The target is an Asp23 family protein from Corynebacterium.

Target sequence: MATLSLDTAQELVESVQAVPGVHSMHAGRFGEVALLYPKQRVQGVRFLSSRESAFEVDIVASFDAGNLYELANQVRELATSALSKEDIDLPVRVVIADIAAEDER

Starting nanobody, numbered sequentially along its chain: QVQLQESGGGLVQAGGSLRLSCKASGITFPFDVMTWYRQAPGKERELVALILLSGITRTVDSVKGRFTISRDNVQNTVYLEMNNLKPEDTAVYYCNAAGLDLQLNYWGQGTQVTVSS

The predicted pose of the binder on its target:
Amino acid sequence: MATLSLDTAQELVESVQAVPGVHSMHAGRFGEVALLYPKQRVQGVRFLSSRESAFEVDIVASFDAGNLYELANQVRELATSALSKEDIDLPVRVVIADIAAEDER
Amino acid sequence: QVQLQESGGGLVQAGGSLRLSCKASGITFPFDVMTWYRQAPGKERELVALILLSGITRTVDSVKGRFTISRDNVQNTVYLEMNNLKPEDTAVYYCNAAGLDLQLNYWGQGTQVTVSS
Repeated sequence: MATLSLDTAQELVESVQAVPGVHSMHAGRFGEVALLYPKQRVQGVRFLSSRESAFEVDIVASFDAGNLYELANQVRELATSALSKEDIDLPVRVVIADIAAEDER
Repeated sequence: QVQLQESGGGLVQAGGSLRLSCKASGITFPFDVMTWYRQAPGKERELVALILLSGITRTVDSVKGRFTISRDNVQNTVYLEMNNLKPEDTAVYYCNAAGLDLQLNYWGQGTQVTVSS
């Protein structure tokens, strides 16, 4: 099972949140989208175990994000790069879980 | 071959209504997001409304309260119900869909909506 260091996970989430069109990370409907570390968690990312293993990134898009396919591609590239730094070669799943209200930007 | 086909456009008097449909064929999975865009002559294409697979919708302020987006996930069809149409709504309306975890993107050919005063 691949693991991602806390530092890399935190840097990834910061980078994703800095992408124009990303409002925030989304922790899933029940808080299940997170990486767990001793005494803390990094929300919005997780490893999936299924028929095909993957890394998942869940975001809330900004109201004015534009094309969500293009937004997802930018996020996917950031996550792929972060995984590569730790020699992890997994497909990345980007989920746009919600869209922020217009006045929340 | 995945294809998006818009229908329901046409000429309508101001204050009238139209219902646009966009039907996807050649796929076996629902789209993560389906979006209506429009482009008036001499203007850039602009987002009008979108709907996520979850049912979450967003509609731009200029059409809020007048346009309603909805989808049928079984038939991979998105609808735009347009009420109280105004001449400024005149445009070519395009359907866009992204699927397979936002890895695939498709555009329809567009349908003309013309609103006369």

All structures and binding effects described here are computed, not measured.

Step 1. What happens when the starting binder takes D101E and N105E, both in CDR3?

Result: The pair is predicted to improve binding, and this design becomes the incumbent, the base for further changes. Glu105 still rests against target Tyr69 and adds a hydrogen bond to target Asn67. Glu101 stays against target Arg93 but loses the salt bridge to it and a backbone hydrogen bond to target Arg76. Binder Leu100 takes over target Ala72 from binder Leu102. Glu105's longer reach may help, though neither change is tested alone.

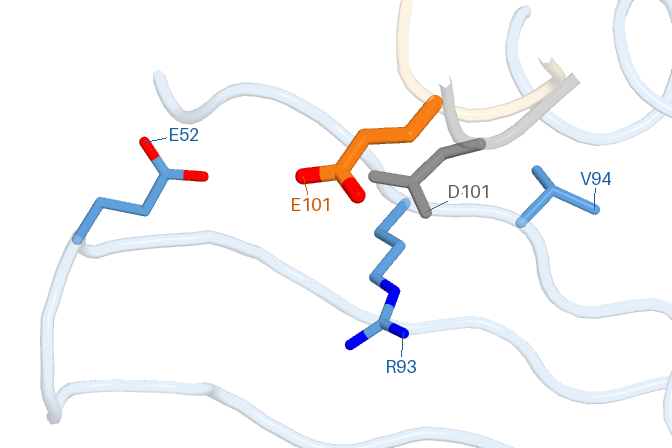
D101E, with the old side chain gray, the new one orange, and target Glu52, Arg93 and Val94 blue. Here and below, any dashes link polar atoms that lie close in one sampled model; only those that persist from model to model count as bonds in the text.

Step 2. How do L52G in CDR2 and L104N in CDR3 fare?

Result: They bring a large predicted loss. Leu52 lies against target Ile99, whereas glycine, with no side chain, only grazes that loop, and the binder shifts. Position 104 hardly reaches target Tyr69 in either form, so lost hydrophobic packing at 52 is the likelier cause.

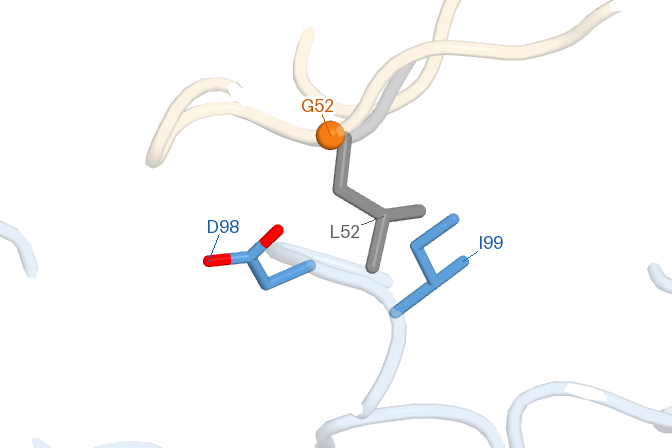
L52G near target Asp98 and Ile99, with the old binder laid onto the new pose.

Step 3. What follows from T59L in CDR2 and E105L in CDR3?

Result: The modelled interface deteriorates sharply, and the binder cannot be placed reliably. Thr59 only brushes target Phe63 in the incumbent, while Glu105 hydrogen-bonds to target Asn67. A leucine side chain cannot make that bond, which may contribute.

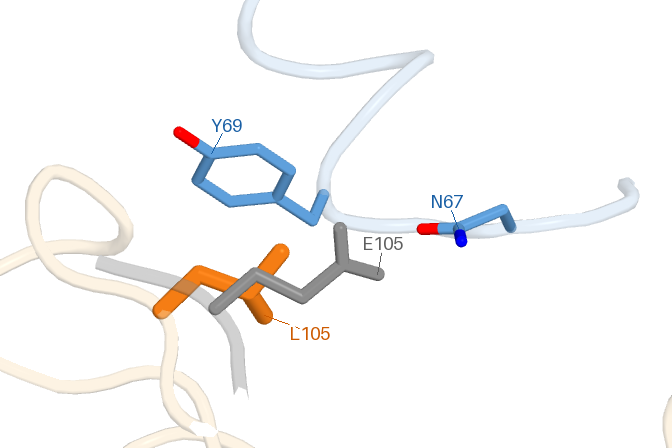
E105L with target Asn67 and Tyr69.

Step 4. What if CDR3 takes L100F, E101D and E105D together?

Result: The combination is predicted to impair binding. Leu100 sits against target Tyr69, Ala72 and Ile96, but Phe100 finds no stable contact here, and binder Leu102 covers part of that patch. Asp101 restores the salt bridge to target Arg93, while the shorter Asp105 loses the bond to target Asn67. The losses appear to outweigh the recovered bridge.

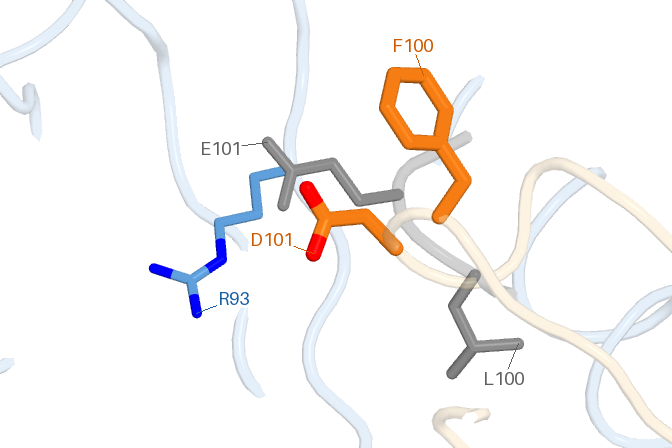
L100F and E101D near target Arg93, with the old binder laid onto the new pose.

Step 5. How does the binder respond to L52W and R58L in CDR2?

Result: Predicted binding falls steeply, with no dependable pose. Both original residues touch target Ile99, and Arg58 also hydrogen-bonds to the backbone of target Phe63. Leucine has no side-chain donor for that bond, and tryptophan may crowd the site.

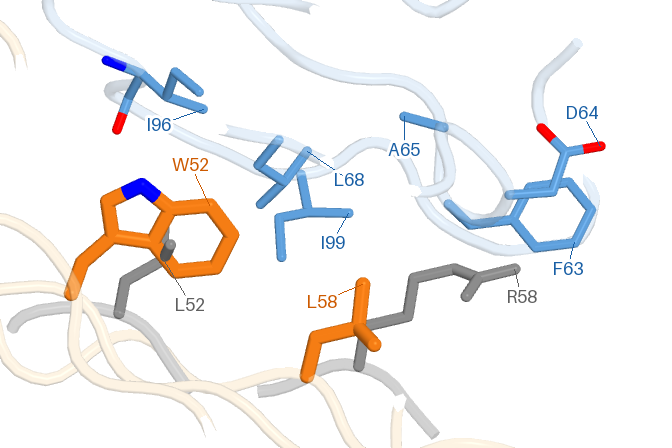
L52W and R58L with target Phe63, Asp64 and Ile99.

Step 6. What do L50Y in CDR2 and L104S in CDR3 do?

Result: The modelled interface deteriorates. Tyr50 keeps leucine's contacts with target Leu68 and Ile99 and adds a hydrogen bond to the backbone of target Gly66. However, binder Arg58 trades its bond to target Phe63 for others, and binder Ile56 leaves target Ile99. Position 104 stays marginal. The larger ring may unsettle its neighbours, offsetting the new bond.

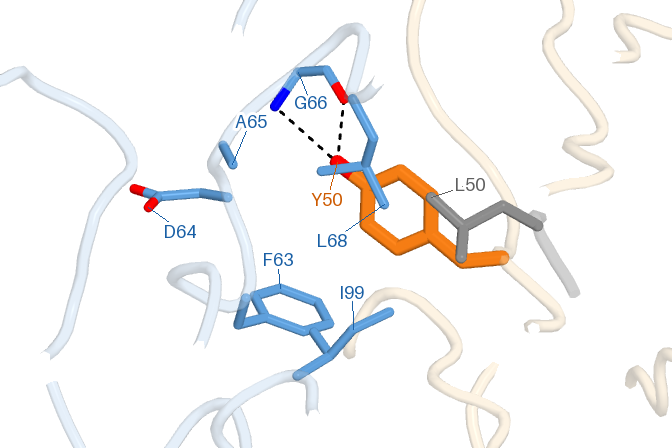
L50Y with target Gly66, Leu68 and Ile99.

Step 7. What about L50F in CDR2 with E101L in CDR3?

Result: This is a predicted loss that the contacts do not explain. Position 50 still meets target Leu68 and Ile99, and position 101 still meets target Arg93, although it no longer offers that arginine an opposite charge.

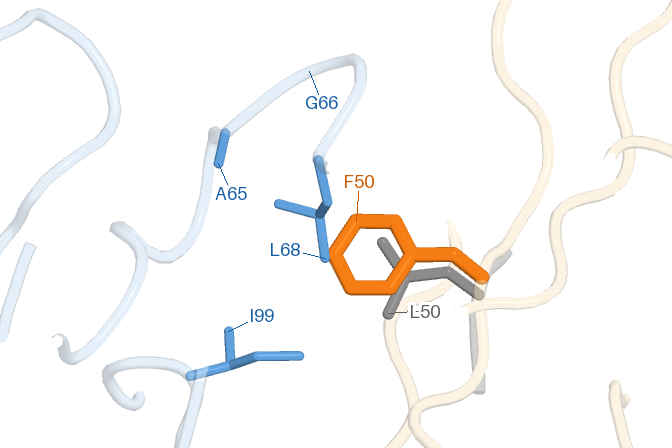
L50F with target Ala65, Gly66, Leu68 and Ile99.

Step 8. What comes of S54N in CDR2 and G99N in CDR3?

Result: The modelled interface improves, and both changes join the incumbent. Neither original residue holds a stable contact. Asn54 now hydrogen-bonds to the backbone of target Ala97, while Asn99 just skims target Tyr69. An amide reaching farther than serine's hydroxyl is a plausible reason, though a contribution from Asn99 cannot be excluded.

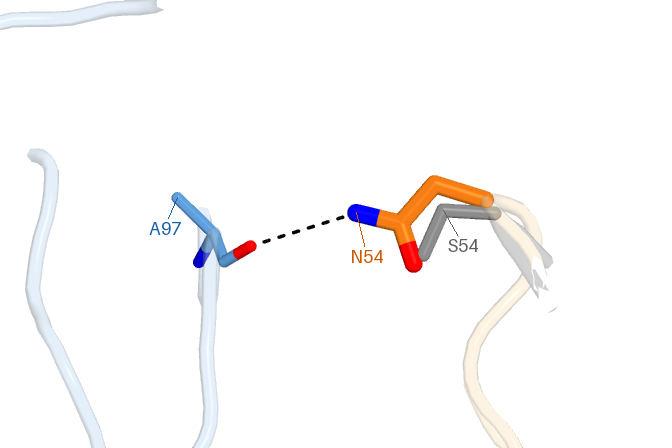
S54N beside target Ala97.

Step 9. How do I56L in CDR2 and A98V and L100N in CDR3 work out?

Result: They are predicted to impair binding severely, leaving the pose uncertain. In the incumbent, Ile56 touches target Asp98 and Ile99, binder Ala98 touches target Tyr69, and Leu100 covers target Tyr69, Ala72 and Ile96. Polar asparagine probably suits that hydrophobic patch poorly, and the other changes may disturb close fits.

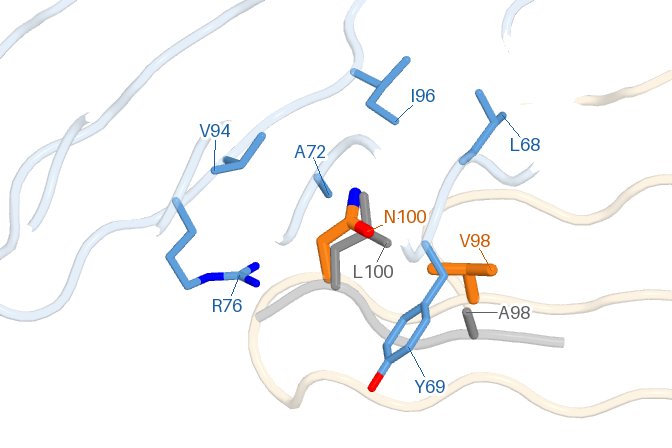
L100N and A98V with target Tyr69, Ala72 and Ile96.

Step 10. What is the effect of L100T, L104D and E105K in CDR3?

Result: A large predicted loss follows, and the binder moves. Thr100 gains a hydrogen bond to the backbone of target Val94 but gives up target Tyr69. Lys105 loses both that tyrosine and the bond to target Asn67, and Asp104 makes no lasting contact. Uncovering the tyrosine may cost more than the new bond returns.

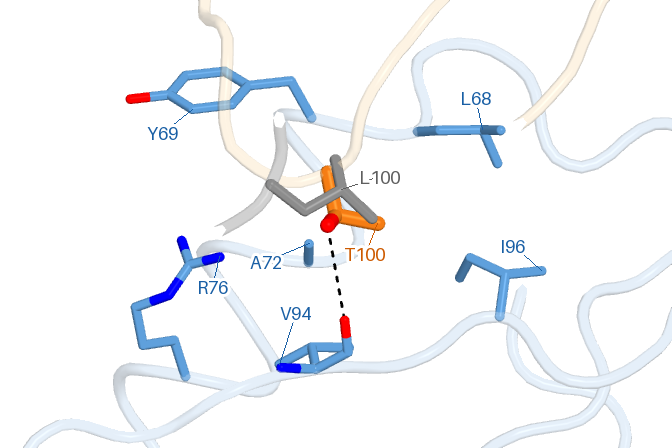
L100T with target Tyr69, Ala72, Val94 and Ile96.

Step 11. What happens with V33I in CDR1 plus I56L and R58P in CDR2?

Result: The trio is predicted to impair binding. Ile33 gains contact with target Ile96, but Leu56 loses isoleucine's close fit to target Asp98 and Ile99. Pro58 retains only target Ile99 and cannot donate arginine's hydrogen bonds to the backbone of target Phe63 and Ala65. A looser CDR2 is a reasonable explanation.

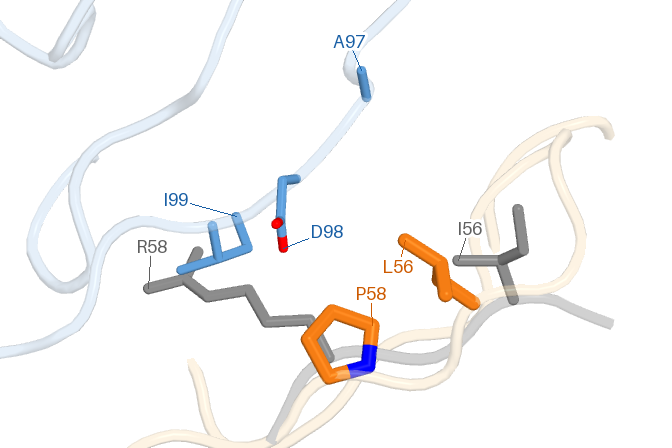
R58P and I56L near target Ala97, Asp98 and Ile99, with the old binder laid onto the new pose.

Step 12. Where do N54F and R58K in CDR2 lead?

Result: They give a predicted loss. Phe54 drops the bond to target Ala97. Lys58 still leans on target Phe63 and Ile99 but lacks arginine's bonds to the target backbone. Since the charge is unchanged, the missing hydrogen bonds are the likely cost.

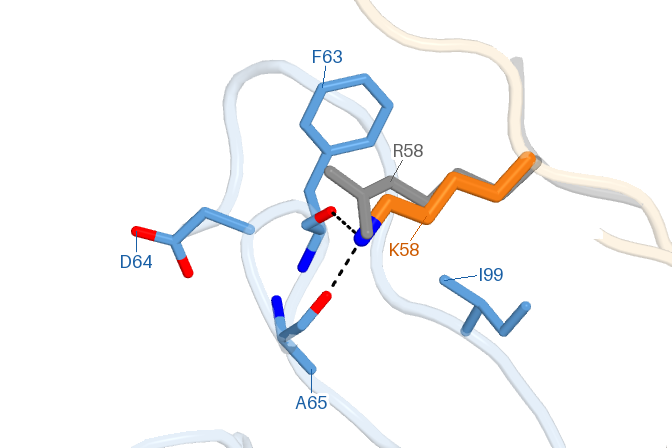
R58K with target Phe63, Asp64, Ala65 and Ile99.

Step 13. What if CDR3 carries L104D and E105G?

Result: The modelled interface deteriorates greatly, and no trustworthy pose emerges. Leu104 is peripheral, whereas Glu105 engages target Asn67 and Tyr69. Glycine removes that side chain and may make the loop too flexible. Asp104, also present in step 10, could share responsibility.

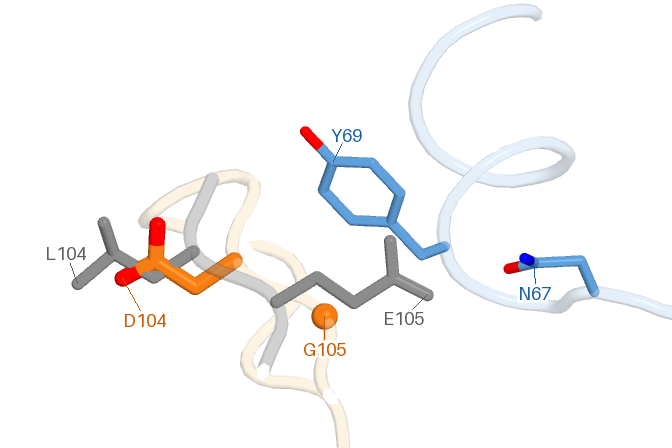
E105G and L104D with target Asn67 and Tyr69.

Step 14. How does CDR2 take L52Y and I56A?

Result: The predicted loss is large, and the binder's placement becomes unclear. Leu52 and Ile56 both lie against target Ile99 in the incumbent. Enlarging one and shortening the other probably spoils their shared fit around that branched side chain.

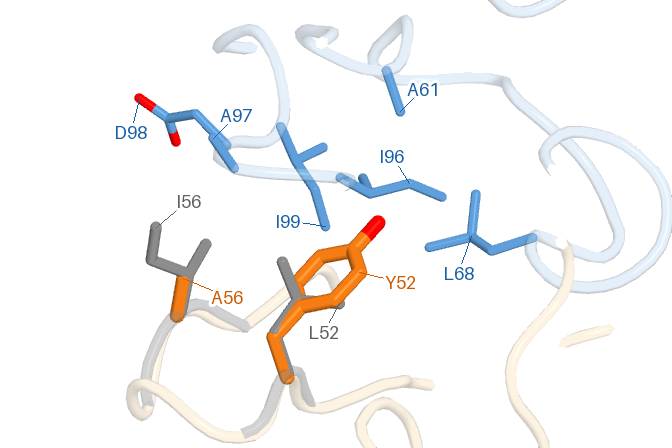
L52Y and I56A near target Asp98 and Ile99, with the variant laid onto the earlier design's pose.

Step 15. What do V33P in CDR1 and L52N in CDR2 bring?

Result: They are predicted to impair binding strongly. Asn52 loses leucine's contact with target Ile99, and Pro33 loses valine's faint touch on target Leu68. The binder repositions, breaking the bond from its Asn54 to target Ala97. Together with steps 2, 5 and 14, this suggests that position 52 needs both leucine's shape and its nonpolar character.

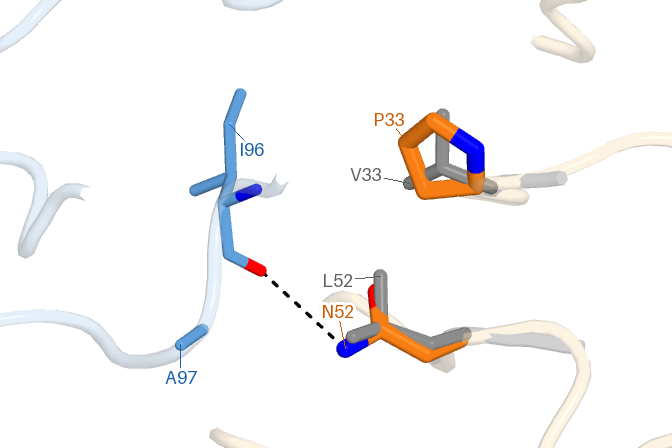
L52N and V33P near target Ile96 and Ala97, with the old binder laid onto the new pose.

Step 16. What follows from Q103D and L104W in CDR3?

Result: Modelled binding is much worse. Asp103 keeps the backbone hydrogen bond to target Tyr69 and adds another bond to it, but loses glutamine's packing against target Arg76. Trp104, like leucine, scarcely meets that tyrosine. These modest differences do not explain so large a loss.

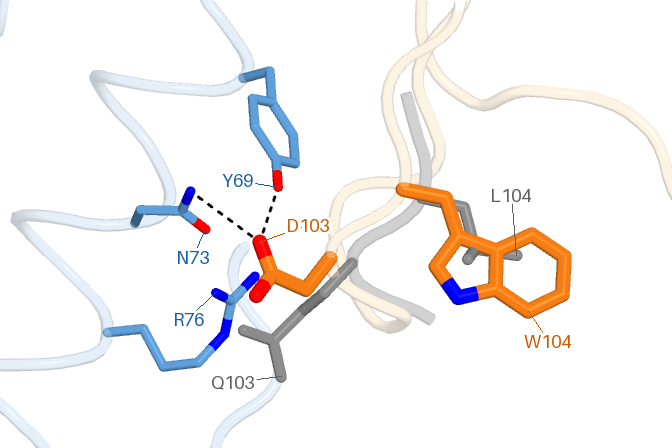
Q103D and L104W with target Tyr69, Asn73 and Arg76.

Step 17. How do L50F and I56M in CDR2 fare with L100W in CDR3?

Result: The modelled interface deteriorates markedly. Phe50 loses target Ile99, Met56 loses target Asp98, and Trp100 exchanges target Tyr69 for Leu68. Binder Asn54 also loses its bond to target Ala97. The added bulk may keep CDR2 from seating closely.

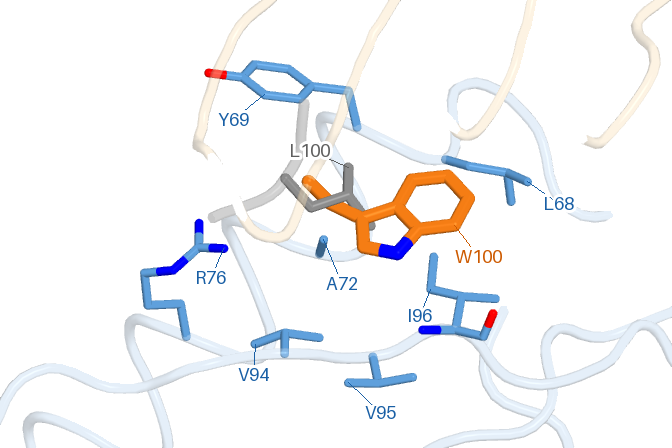
L100W with target Leu68, Tyr69, Ala72 and Ile96.

Step 18. What happens with R58N in CDR2 plus L100F and E101D in CDR3?

Result: This is a predicted gain, and all three changes are kept. Phe100 retains leucine's contacts and adds target Leu68. Glu101 in the incumbent sits near the like-charged target Glu52, whereas Asp101 forms salt bridges with target Arg76 and Arg93 and a hydrogen bond to the backbone of target Val94. Asn58 lets go of target Asp64 and Ala65 but preserves the bond to target Phe63. The same two CDR3 changes appear in the predicted loss of step 4, so their value seems to depend on context: here Glu105 is retained, and Asn54, Asn58 and Asn99 are present in the binder.

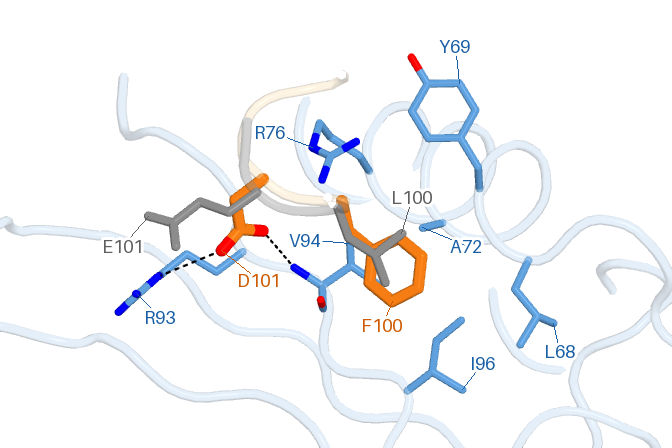
L100F and E101D with target Leu68, Tyr69, Ala72, Arg76, Arg93 and Ile96.

The design from step 18 is the best overall, with a confidently modelled interface and a large predicted gain over the start. It carries S54N, R58N, G99N, L100F and N105E, with position 101 back to its original aspartate.

Final sequence: QVQLQESGGGLVQAGGSLRLSCKASGITFPFDVMTWYRQAPGKERELVALILLNGITNTVDSVKGRFTISRDNVQNTVYLEMNNLKPEDTAVYYCNAANFDLQLEYWGQGTQVTVSS

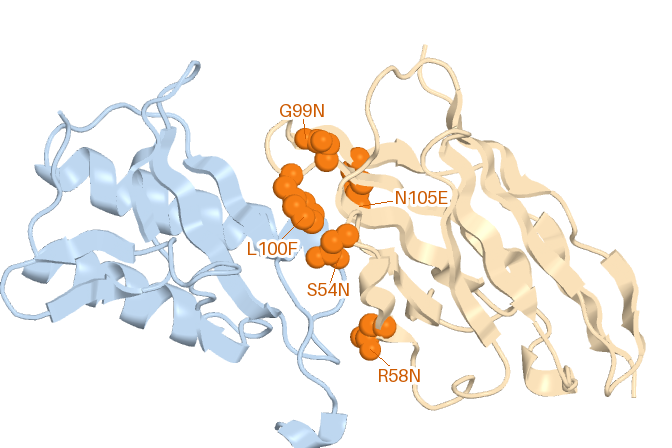
The whole final complex, with the target pale blue, the binder pale orange and side chains that differ from the start as orange spheres.

Against this target, the predictions favor two hydrophobic contact areas edged with polar bonds, although changes made in groups leave each position's role an inference. In CDR3, they favor leucine or, in a suitable context, phenylalanine at 100 to cover target Tyr69, Ala72 and Ile96. Beside it, Asp101 pairs with target Arg76 and Arg93. Binder Ala98, Gln103 and Glu105 gather around target Tyr69, with the glutamate long enough to bond to target Asn67.

In CDR2, the favored residues are medium-sized and aliphatic: Leu50 against target Leu68, and Leu52 and Ile56 against target Ile99. Positions 54 and 58 suit side chains that donate hydrogen bonds to the target backbone at Ala97 and Phe63, as asparagine does at both.

The predictions argue against aromatic residues at binder positions 50 and 52, tiny or polar ones at 52, polar residues or tryptophan at 100, and replacements that give up the hydrogen bonds at 54, 58 or 105. Binder Leu104 is also best left alone: it makes little contact, yet every variant that replaces it is a predicted loss.